Supplementary Note: Sequential edits to an antibody Fv directed at the heme biosynthesis protein HemY

The target was the heme biosynthesis protein HemY from a Tissierellia bacterium, possibly a single domain of it.

Target sequence: MLINTTKETVDEIKKVIEEYPEEGSCVRIFLAGMGCSGPAFGLALDERGEKDLYYESEGQGFVMESSFYEEYGDFNIEYADGGYIVRPVNAPAAFNGCASCAGGCN

Starting Fv, heavy chain (HC) then light chain (LC), each numbered sequentially from its first residue: VH: QVQLVQSGGGLVQPGGSLRVSCAASGFTFSEYWMDWVRQAPGKGFEWVGRSGGQANGDTTEYAASVRGRFTISRHTSEDLLYLELNTVKTEDTAVYFCARGQGDFGGIPRPSKGLDIWGQGTMVTVSS VL: DIQMTQSPSSVSASVGDRVIITCRASQGRYKYLAWYQQKPGRAPRLLIYDASKLQSGVPSRFSGRGSGTEFTLTINSLQPEDFATYYCQQLYRYPLTFGGGTKVEIK

Predicted structure:
């Protein structure tokens, strides 16, 4: 498992960890839902579980469940414009957009 | 006090449409993921879908049984959550609950704590 | 989809009894499991989250246990207000599926 981050991104994550220390010291990558451009992924504070894959990038631990990694592979994570961009390195070849999305796509 | 108050619902013919509403109060609505869950008469629960908090603003997810037919949306300035039911089928007959999910503070959601606040439920009946 | 198999489907018990309800996931092994109580004509109430953590305001006679694919809800010393239907829910993968329910009835 490889998680590509930046020092700036990790610095922002650590502010959240310091505010909510009881929620965990690791960052979990999960499926947040369907966005306008396909699957939307998010981050959550958590602890490393028994079946989690673990990777440390820029001094921050990241976790994802092994079957989740089998489905989506490695990730890029970047903090920009007050939010996190969480994207698989190996994106699917095609995506049909937001079939059930209430908001507009593209 | 923290609460969700539902409105809307009623009788609709197969293929028709209606909207159910959920009014939030006593908490910062925009910071929470919000879910819809349904319970057919005499049955258990089926998760319908969810809408992300403000940091995940346009993120939604749906159960396969309703994807493409139902739409979850928010009126954030009025603290309202909507479920629009389109192209309804008789199997959509249920009590529909809105529920509060995980918080989305600082752009990173906390781990899921289940659905801690529920609306009172709204009956939707699909019958010809 | 993760199927949640709940057992028993019903149990008859007396006030003061210890009641144990089991929920089995078809896959997964994470702590992301919640337990709910529902009384007829009412919305559910969250009892337990993260498999074992007690929701604020829920009596300590309720406890949750488990990891991997098998989880239990225990009610120590059943009270009259505990006669209800109990549901588990997995919160690990979409769709966020529920168990079929366990009705706890007066013996």
């Amino acid at each position: 498992m490889l998680i590509n981050t930046t020092k700036e991104t990790v610095d922002e994550i650590k502010k959240v960890i310091e505010e909510y220390p009881e929620e965990g010291s690791c960052v979990r990558i999960f499926l947040a839902g369907m966005g306008c451009s396909g699957p939307a992924f998010g981050l959550a504070l958590d602890e490393r579980g028994e079946k989690d894959l673990y990777y440390e990038s820029e001094g921050q631990g990241f976790v994802m469940e092994s079957s989740f990694y089998e489905e989506y592979g490695d990730f890029n994570i970047e903090y920009a414009d007050g939010g996190y961009i969480v994207r698989p390195v190996n994106a699917p070849a095609a995506f049909n957009g937001c079939a059930s999305c209430a908001g507009g796509c593209n | 006090q923290v609460q969700l108050v539902q409105s809307g619902g009623g009788l609709v013919q197969p293929g028709g449409s209606l909207r159910v509403s959920c009014a939030a109060s006593g908490f910062t609505f925009s910071e929470y993921w919000m879910d819809w869950v349904r319970q057919a008469p005499g049955k258990g629960f089926e998760w319908v879908g969810r809408s992300g908090g403000q940091a995940n603003g346009d993120t939604t997810e749906y159960a396969a049984s309703v994807r493409g037919r139902f739409t979850i949306s928010r009126h954030t300035s009025e603290d309202l959550l909507y479920l629009e039911l389109n192209t309804v089928k008789t199997e959509d007959t249920a009590v529909y609950f809105c529920a509060r999910g995980q918080g989305d503070f600082g752009g990173i959601p906390r781990p899921s704590k289940g659905l801690d606040i529920w609306g009172q439920g709204t009956m939707v009946t699909v019958s010809s | 989809d993760i199927q949640m198999t709940q057992s028993p489907s019903s149990v008859s018990a007396s006030v003061g009894d210890r009641v144990i309800i089991t929920c089995r996931a078809s896959q997964g092994r994470y702590k992301y499991l919640a337990w709910y109580q529902q009384k007829p004509g009412r919305a559910p109430r969250l009892l337990i989250y993260d498999a074992s953590k007690l929701q604020s305001g829920v009596p300590s006679r309720f406890s949750g246990r488990g990891s991997g694919t098998e989880f239990t809800l225990t009610i120590n010393s059943l009270q009259p207000e505990d006669f209800a239907t109990y549901y588990c829910q997995q919160l690990y993968r979409y769709p966020l599926t529920f168990g079929g329910g366990t009705k706890v009835e007066i013996k």

All structures, and all judgments of binding drawn from them, were computed; nothing was measured.

1. Four edits were made to the starting design, the first parent: HC threonine 59 to isoleucine in CDR-H2, HC phenylalanine 105 to leucine and HC isoleucine 108 to phenylalanine in CDR-H3, and LC tyrosine 94 to phenylalanine in CDR-L3. The parent's modelled placement on the target was too uncertain to say what the old residues touched. With these four edits, predicted binding came out about equal to the parent's, and the parent was kept. The mutant's placement was equally unsettled. All four edits exchanged or added hydrophobic bulk, but no contact was reliable enough to explain the result.

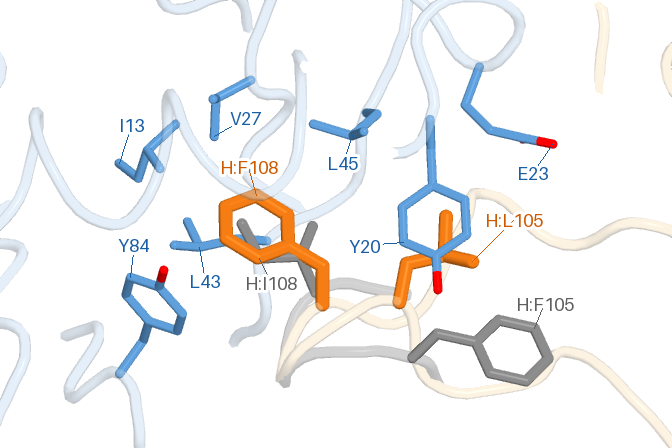
Close-up of HC isoleucine 108 to phenylalanine and HC phenylalanine 105 to leucine, with old side chains in gray, new ones in orange and target residues, including Leu43, Leu45 and Tyr84, in blue. Dashes in these pictures mark polar contacts in a single prediction; a bond that most other predictions lack is treated as absent in the text.

2. The next mutant carried HC glycine 107 to tyrosine, in CDR-H3, and LC arginine 29 to asparagine, in CDR-L1. Contacts of the old residues could not be assigned, for the same reason as before. In this double mutant, the binder's predicted hold on the target was weaker, and the parent was retained. The new residues had no dependable contacts either. One edit put a large ring where there had been no side chain, and the other removed a positive charge; the model could not show which mattered.

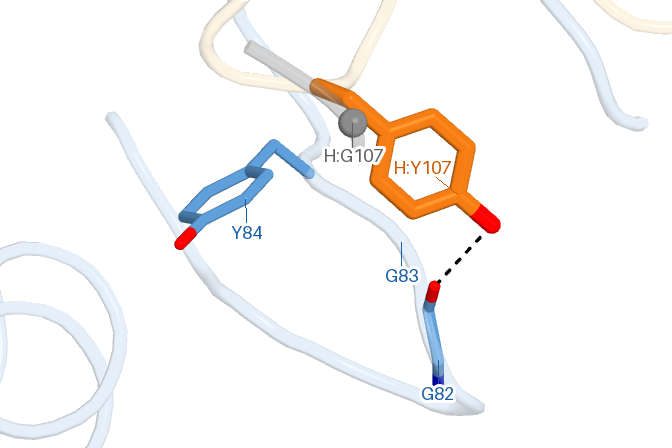
Close-up of HC glycine 107 to tyrosine near target residues Gly82, Gly83 and Tyr84.

3. Two edits were then combined: HC proline 109 to alanine, in CDR-H3, and LC tyrosine 92 to phenylalanine, in CDR-L3. The parent's contacts were still undefined. Flagging HC proline 109 to alanine with LC tyrosine 92 to phenylalanine: probably far tighter than the parent, by prediction. The mutant became the new parent. Its placement was now well defined, with HC Ala109 against target Phe30 and Ala44 and joined by backbone hydrogen bonds to Leu43 and Leu45. LC Phe92 had no lasting contact. Proline is restricted in backbone hydrogen bonding and alanine is not, which may account for part of the gain, although the edits were not separated.

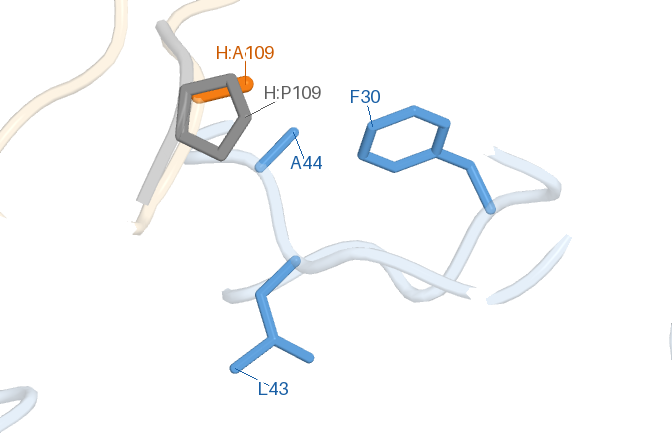
Close-up of HC proline 109 to alanine beside target residues Phe30, Leu43 and Ala44.

4. HC asparagine 56 to tyrosine, in CDR-H2, was paired with HC proline 111 to glycine, in CDR-H3. Asn56 had only grazed target Ala32, Phe41 and Gly42, whereas Pro111 had lain against Glu23 and Leu45. For this mutant, binding was expected to be on par with the parent's, and the parent was kept. Tyr56 rested on Ala32 and Gly42, and its side chain hydrogen-bonded to the backbone of Leu43. Gly111 formed a backbone hydrogen bond with Leu45. Elsewhere, HC Phe105 lost its packing on Val16 and Leu45, and LC Arg29 its packing on Lys51. These losses may have offset the tyrosine's larger contact.

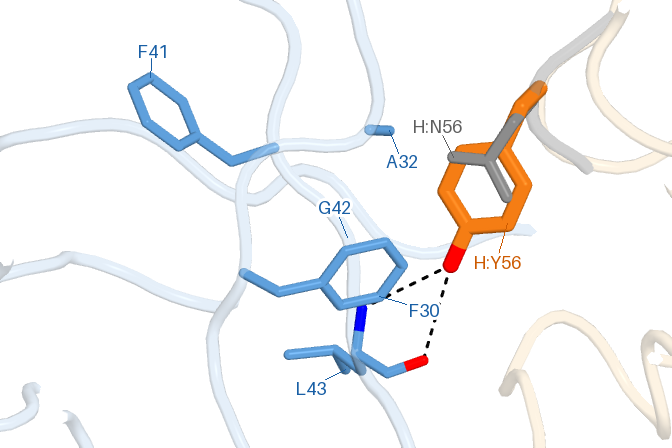
Close-up of HC asparagine 56 to tyrosine near target residues Ala32, Gly42 and Leu43.

5. HC proline 111 was next changed to asparagine, together with LC tyrosine 94 to serine. Pro111 had packed on target Glu23 and Leu45; Tyr94 had packed on Ala32 and hydrogen-bonded to its backbone. It was this pair, HC proline 111 to asparagine and LC tyrosine 94 to serine, whose consequences were computed here: predicted binding worsened, and the parent stayed. Neither new residue could be placed reliably on the target. Serine is much smaller than tyrosine and has no ring, so loss of the Ala32 contact probably contributed, but the share due to position 111 is unknown.

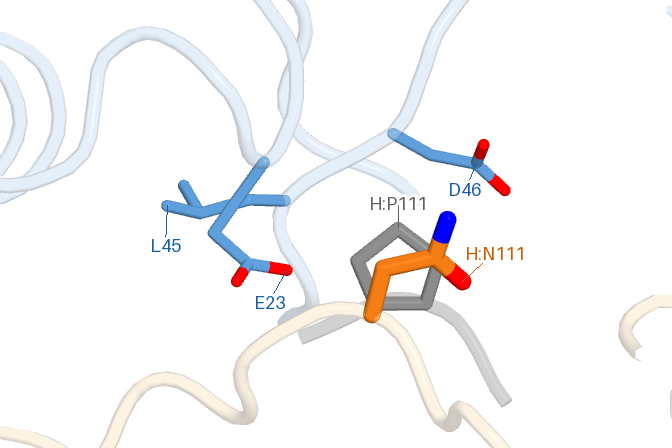
Close-up of HC proline 111 to asparagine near target residues Glu23, Leu45 and Asp46.

6. Two neighboring CDR-H3 positions were edited: HC phenylalanine 105 to arginine and HC arginine 110 to lysine. Phe105 had packed on target Val16, Tyr20, Glu23 and Leu45, while Arg110 had made slight contact with Glu23, Ala44 and Leu45. With HC phenylalanine 105 to arginine and HC arginine 110 to lysine, predicted binding came out about equal to the parent's, so the parent was not replaced. Arg105 kept only Tyr20, and Lys110 lightly touched Glu23 and Leu45. LC Lys31 gained a salt bridge with target Glu47, and this new pairing of opposite charges may have made up for the lost hydrophobic contact.

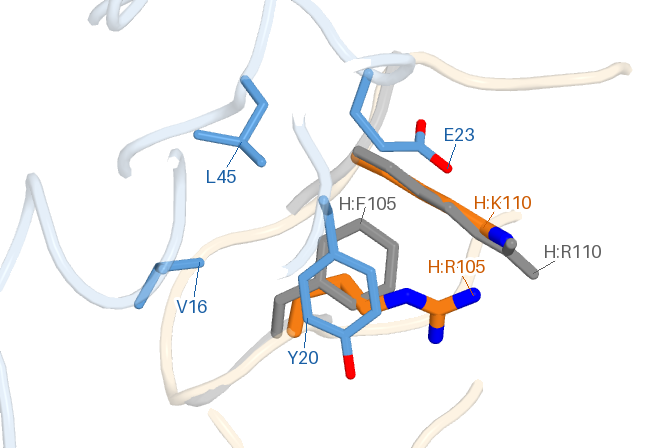
Close-up of HC phenylalanine 105 to arginine and HC arginine 110 to lysine near target residues Val16, Tyr20, Glu23 and Leu45.

7. HC isoleucine 108 to proline and HC alanine 109 to tryptophan were introduced together at the center of CDR-H3. Ile108 had been buried among target Ile13, Val16, Leu43, Ala44, Leu45 and Tyr84. Ala109 had packed on Phe30 and Ala44, with backbone hydrogen bonds to Leu43 and Leu45. In this mutant, the binder's predicted hold on the target was weaker, and the parent was retained. Neither new residue had a trustworthy placement. Tryptophan is far larger than alanine and probably did not fit where Ala109 had sat, though the proline may have done equal harm.

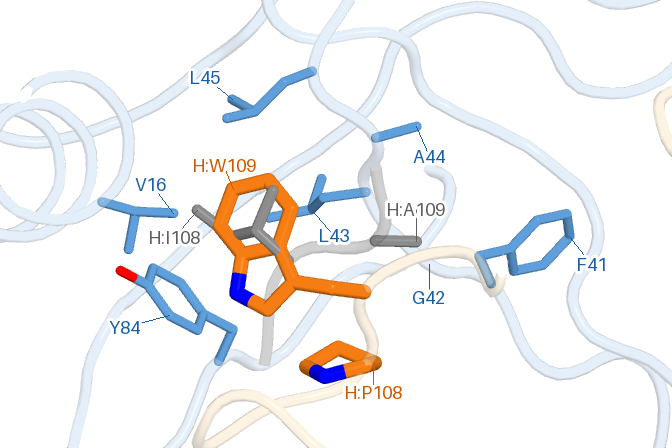
Close-up of HC alanine 109 to tryptophan and HC isoleucine 108 to proline near target residues Leu43, Ala44 and Leu45.

8. HC threonine 59 to leucine, in CDR-H2, was combined with HC isoleucine 108 to serine. Thr59 had lightly touched target residues Ala32 through Gly35 and Ala40; Ile108 had filled the hydrophobic site described above. Flagging HC threonine 59 to leucine with HC isoleucine 108 to serine: probably far looser than the parent, by prediction. The parent remained in place. Confidence in the mutant's placement was lost, and with it both sets of contacts. Serine is small and polar, a likely poor substitute for isoleucine among hydrophobic residues, but the leucine was not tested apart from it.

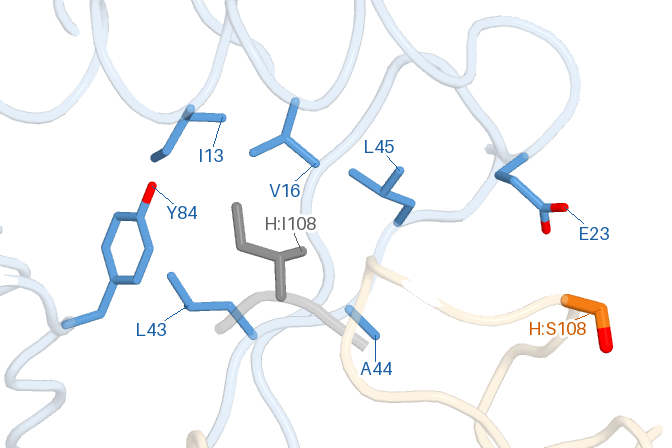
Close-up of HC isoleucine 108 to serine, with the mutant laid onto the earlier design's pose, near target residues Ile13, Val16, Leu43 and Tyr84.

9. Four edits followed: HC asparagine 56 to leucine and HC aspartate 58 to threonine in CDR-H2, and HC glycine 107 to asparagine and HC alanine 109 to glycine in CDR-H3. Asn56 had brushed target Ala32, Phe41 and Gly42; Asp58, Met34 and Gly35; and Gly107, Leu43 and Tyr84. Ala109 had its packing and paired backbone bonds. For this mutant, binding was expected to be weaker than the parent's, and the parent was kept. Leu56 grazed only Ala32, and Thr58 only Asn106. Asn107 packed on Tyr84 and its side chain hydrogen-bonded to that residue's backbone. Gly109 kept one backbone bond, to Leu43, and HC Phe105 lost Val16, Glu23 and Leu45. Glycine has no side chain to pack, so the change at 109 was a plausible contributor.

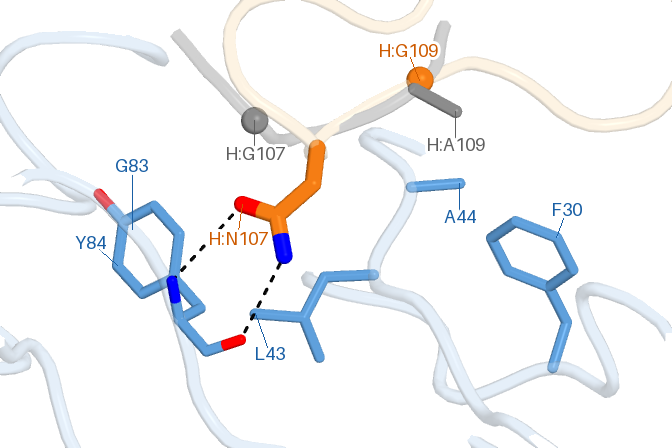
Close-up of HC alanine 109 to glycine and HC glycine 107 to asparagine near target residues Phe30, Leu43, Ala44 and Tyr84.

10. The next four edits were HC threonine 59 to asparagine, HC phenylalanine 105 to glutamine, HC isoleucine 108 to leucine and HC alanine 109 to histidine. The old residues had the contacts already given: Thr59 light ones around Ala32 to Gly35 and Ala40, Phe105 packing on Val16, Tyr20, Glu23 and Leu45, and Ile108 and Ala109 the central hydrophobic contacts. It was this quadruple mutant whose consequences were computed here: predicted binding worsened greatly, and the parent stayed. None of the four new residues could be placed with confidence. Polar glutamine and bulkier histidine probably suited these largely hydrophobic surroundings poorly, but no single edit can be blamed.

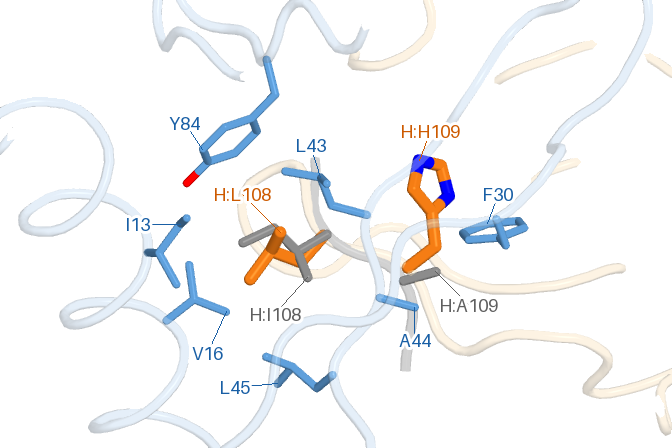
Close-up of HC isoleucine 108 to leucine and HC alanine 109 to histidine near target residues Ile13, Val16, Phe30 and Ala44.

11. HC asparagine 56 to tyrosine and HC proline 111 to glycine were tried again, now with HC phenylalanine 105 to tyrosine and HC alanine 109 to valine. The old residues had the contacts already described. With these four edits, predicted binding came out stronger than the parent's, and the mutant became the new parent. Tyr56 again packed on target Ala32 and Gly42 and bonded to the backbone of Leu43. Tyr105 held Val16 and Tyr20, and Val109 kept every contact of Ala109. The backbone of Gly111 hydrogen-bonded to Glu23, and HC Arg110 gained Tyr20, while HC Lys113 lost a salt bridge with Glu23. The first two edits alone had made no difference, so the gain probably depended on valine's modest extra hydrophobic bulk, on Tyr105, or on the combination.

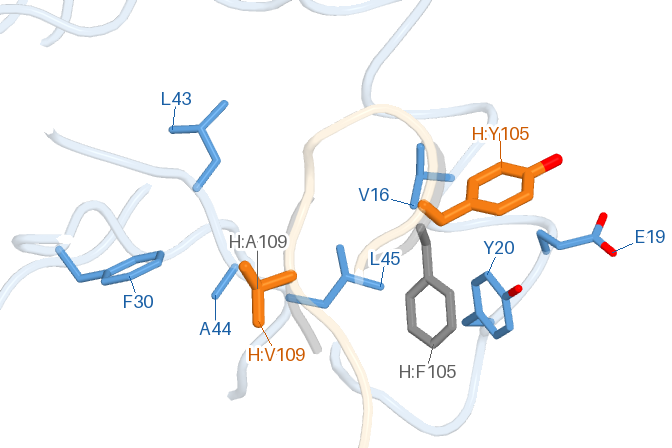
Close-up of HC alanine 109 to valine and HC phenylalanine 105 to tyrosine near target residues Val16, Tyr20, Phe30 and Ala44.

12. Four CDR-H3 edits were applied to this parent: HC tyrosine 105 back to phenylalanine, HC glycine 106 to tryptophan, HC valine 109 to phenylalanine and HC glycine 111 to valine. Tyr105 had packed on target Val16 and Tyr20, Gly106 had just reached Tyr84, Val109 had its packing and backbone bonds, and Gly111 had its backbone bond to Glu23. In this mutant, the binder's predicted hold on the target was far weaker, and the parent was retained. None of the new residues had a reliable position. All but the first edit added bulk, which probably crowded the loop against the target.

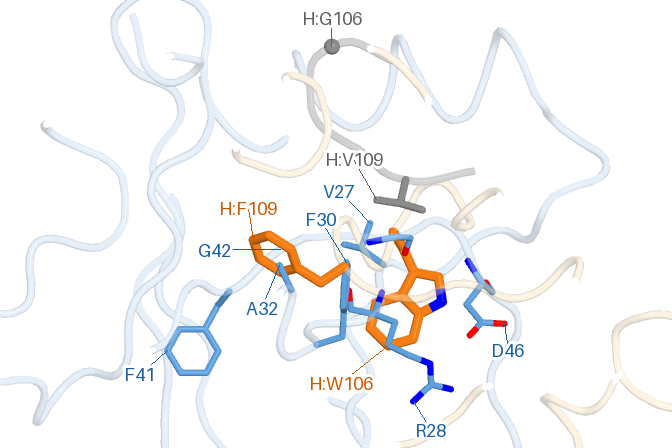
Close-up of HC valine 109 to phenylalanine and HC glycine 106 to tryptophan, with the mutant laid onto the earlier design's pose, near target residues Phe30, Ala32 and Ala44.

13. HC glutamine 102 to proline and HC arginine 110 to valine were made together in CDR-H3. Gln102 had no lasting contact with the target; Arg110 had packed on target Tyr20, Glu23 and Leu45. Flagging HC glutamine 102 to proline with HC arginine 110 to valine: probably tighter than the parent, by prediction. The mutant became the new parent. Pro102 still lacked a lasting contact, while Val110 kept Tyr20 and Leu45 but not Glu23. Uncharged valine may suit Tyr20 and Leu45 better than arginine, although an indirect effect of Pro102 could not be excluded.

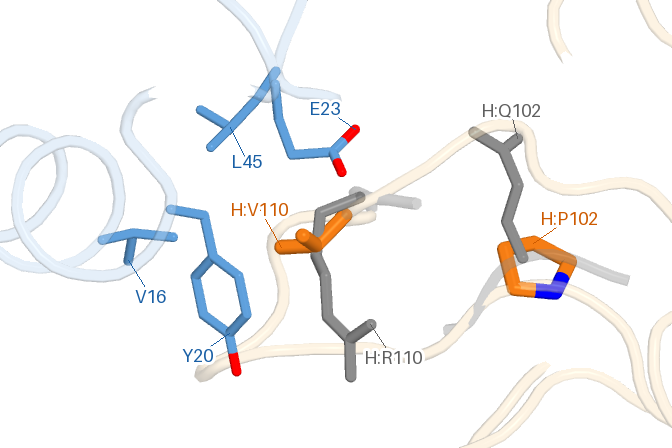
Close-up of HC arginine 110 to valine and HC glutamine 102 to proline near target residues Val16, Tyr20, Glu23 and Leu45.

14. Four further edits were HC glutamate 31 to aspartate in CDR-H1, HC glycine 52 to alanine in CDR-H2, HC lysine 113 to asparagine in CDR-H3 and LC leucine 96 to phenylalanine in CDR-L3. Only Lys113 had met the target, in slight contact with Glu23. For this mutant, binding was expected to be stronger than the parent's, and it became the new parent. None of the four new residues had a lasting contact. HC Thr59 gained packing on target Ala32, while LC Lys31 lost its salt bridge with Glu47. The direct contacts did not explain the improvement; any effect was probably indirect.

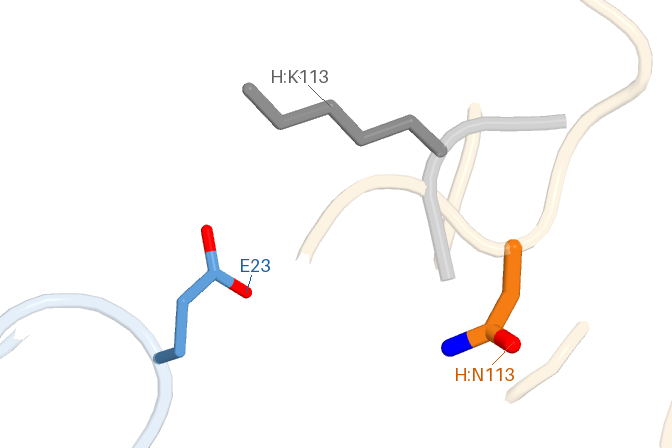
Close-up of HC lysine 113 to asparagine near target residue Glu23.

The mutant of paragraph 14 was the best design overall, with predicted binding far stronger than that of the starting design and a confidently modelled interface.

Final Fv, HC then LC: VH: QVQLVQSGGGLVQPGGSLRVSCAASGFTFSDYWMDWVRQAPGKGFEWVGRSAGQAYGDTTEYAASVRGRFTISRHTSEDLLYLELNTVKTEDTAVYFCARGPGDYGGIVVGSNGLDIWGQGTMVTVSS VL: DIQMTQSPSSVSASVGDRVIITCRASQGRYKYLAWYQQKPGRAPRLLIYDASKLQSGVPSRFSGRGSGTEFTLTINSLQPEDFATYYCQQLFRYPFTFGGGTKVEIK

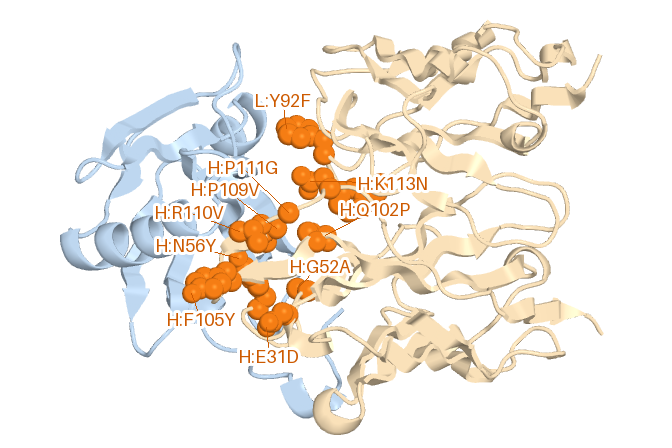
The whole final complex, with the target in pale blue, the binder in pale orange and the side chains that differ from the start shown as orange spheres.

What this target wants from a binder

The predictions favored a hydrophobic CDR-H3 center. HC Ile108 sat among target Ile13, Val16, Leu43, Ala44, Leu45 and Tyr84, and no replacement tried there improved the prediction, though each came with other edits. Position 109 favored a small hydrophobic residue, alanine or valine, able to pair with the backbone of Leu43 and Leu45; mutants with glycine, histidine, tryptophan or phenylalanine there all fared worse, again in combinations.

Around that center, HC position 105 favored an aromatic residue against Val16 and Tyr20, with tyrosine in the best design, although arginine was tolerated. Valine at 110 accompanied a gain, and glycine at 111 was acceptable. Bulk at glycines 106 and 107 is best avoided, as is leucine or asparagine in place of Thr59, with the same doubt about combined edits.

At the edges, the predictions favored aromatic residues that also hydrogen-bond: HC Tyr56 near Ala32, Gly42 and Leu43, and LC Tyr94 at Ala32. Positive LC residues suited the target's acidic patches, Lys31 facing Asp46 and Arg93 facing Glu65. LC Arg29, by contrast, lay near the like-charged Lys51, yet the one mutant that replaced it, alongside a second edit, was predicted to bind less well.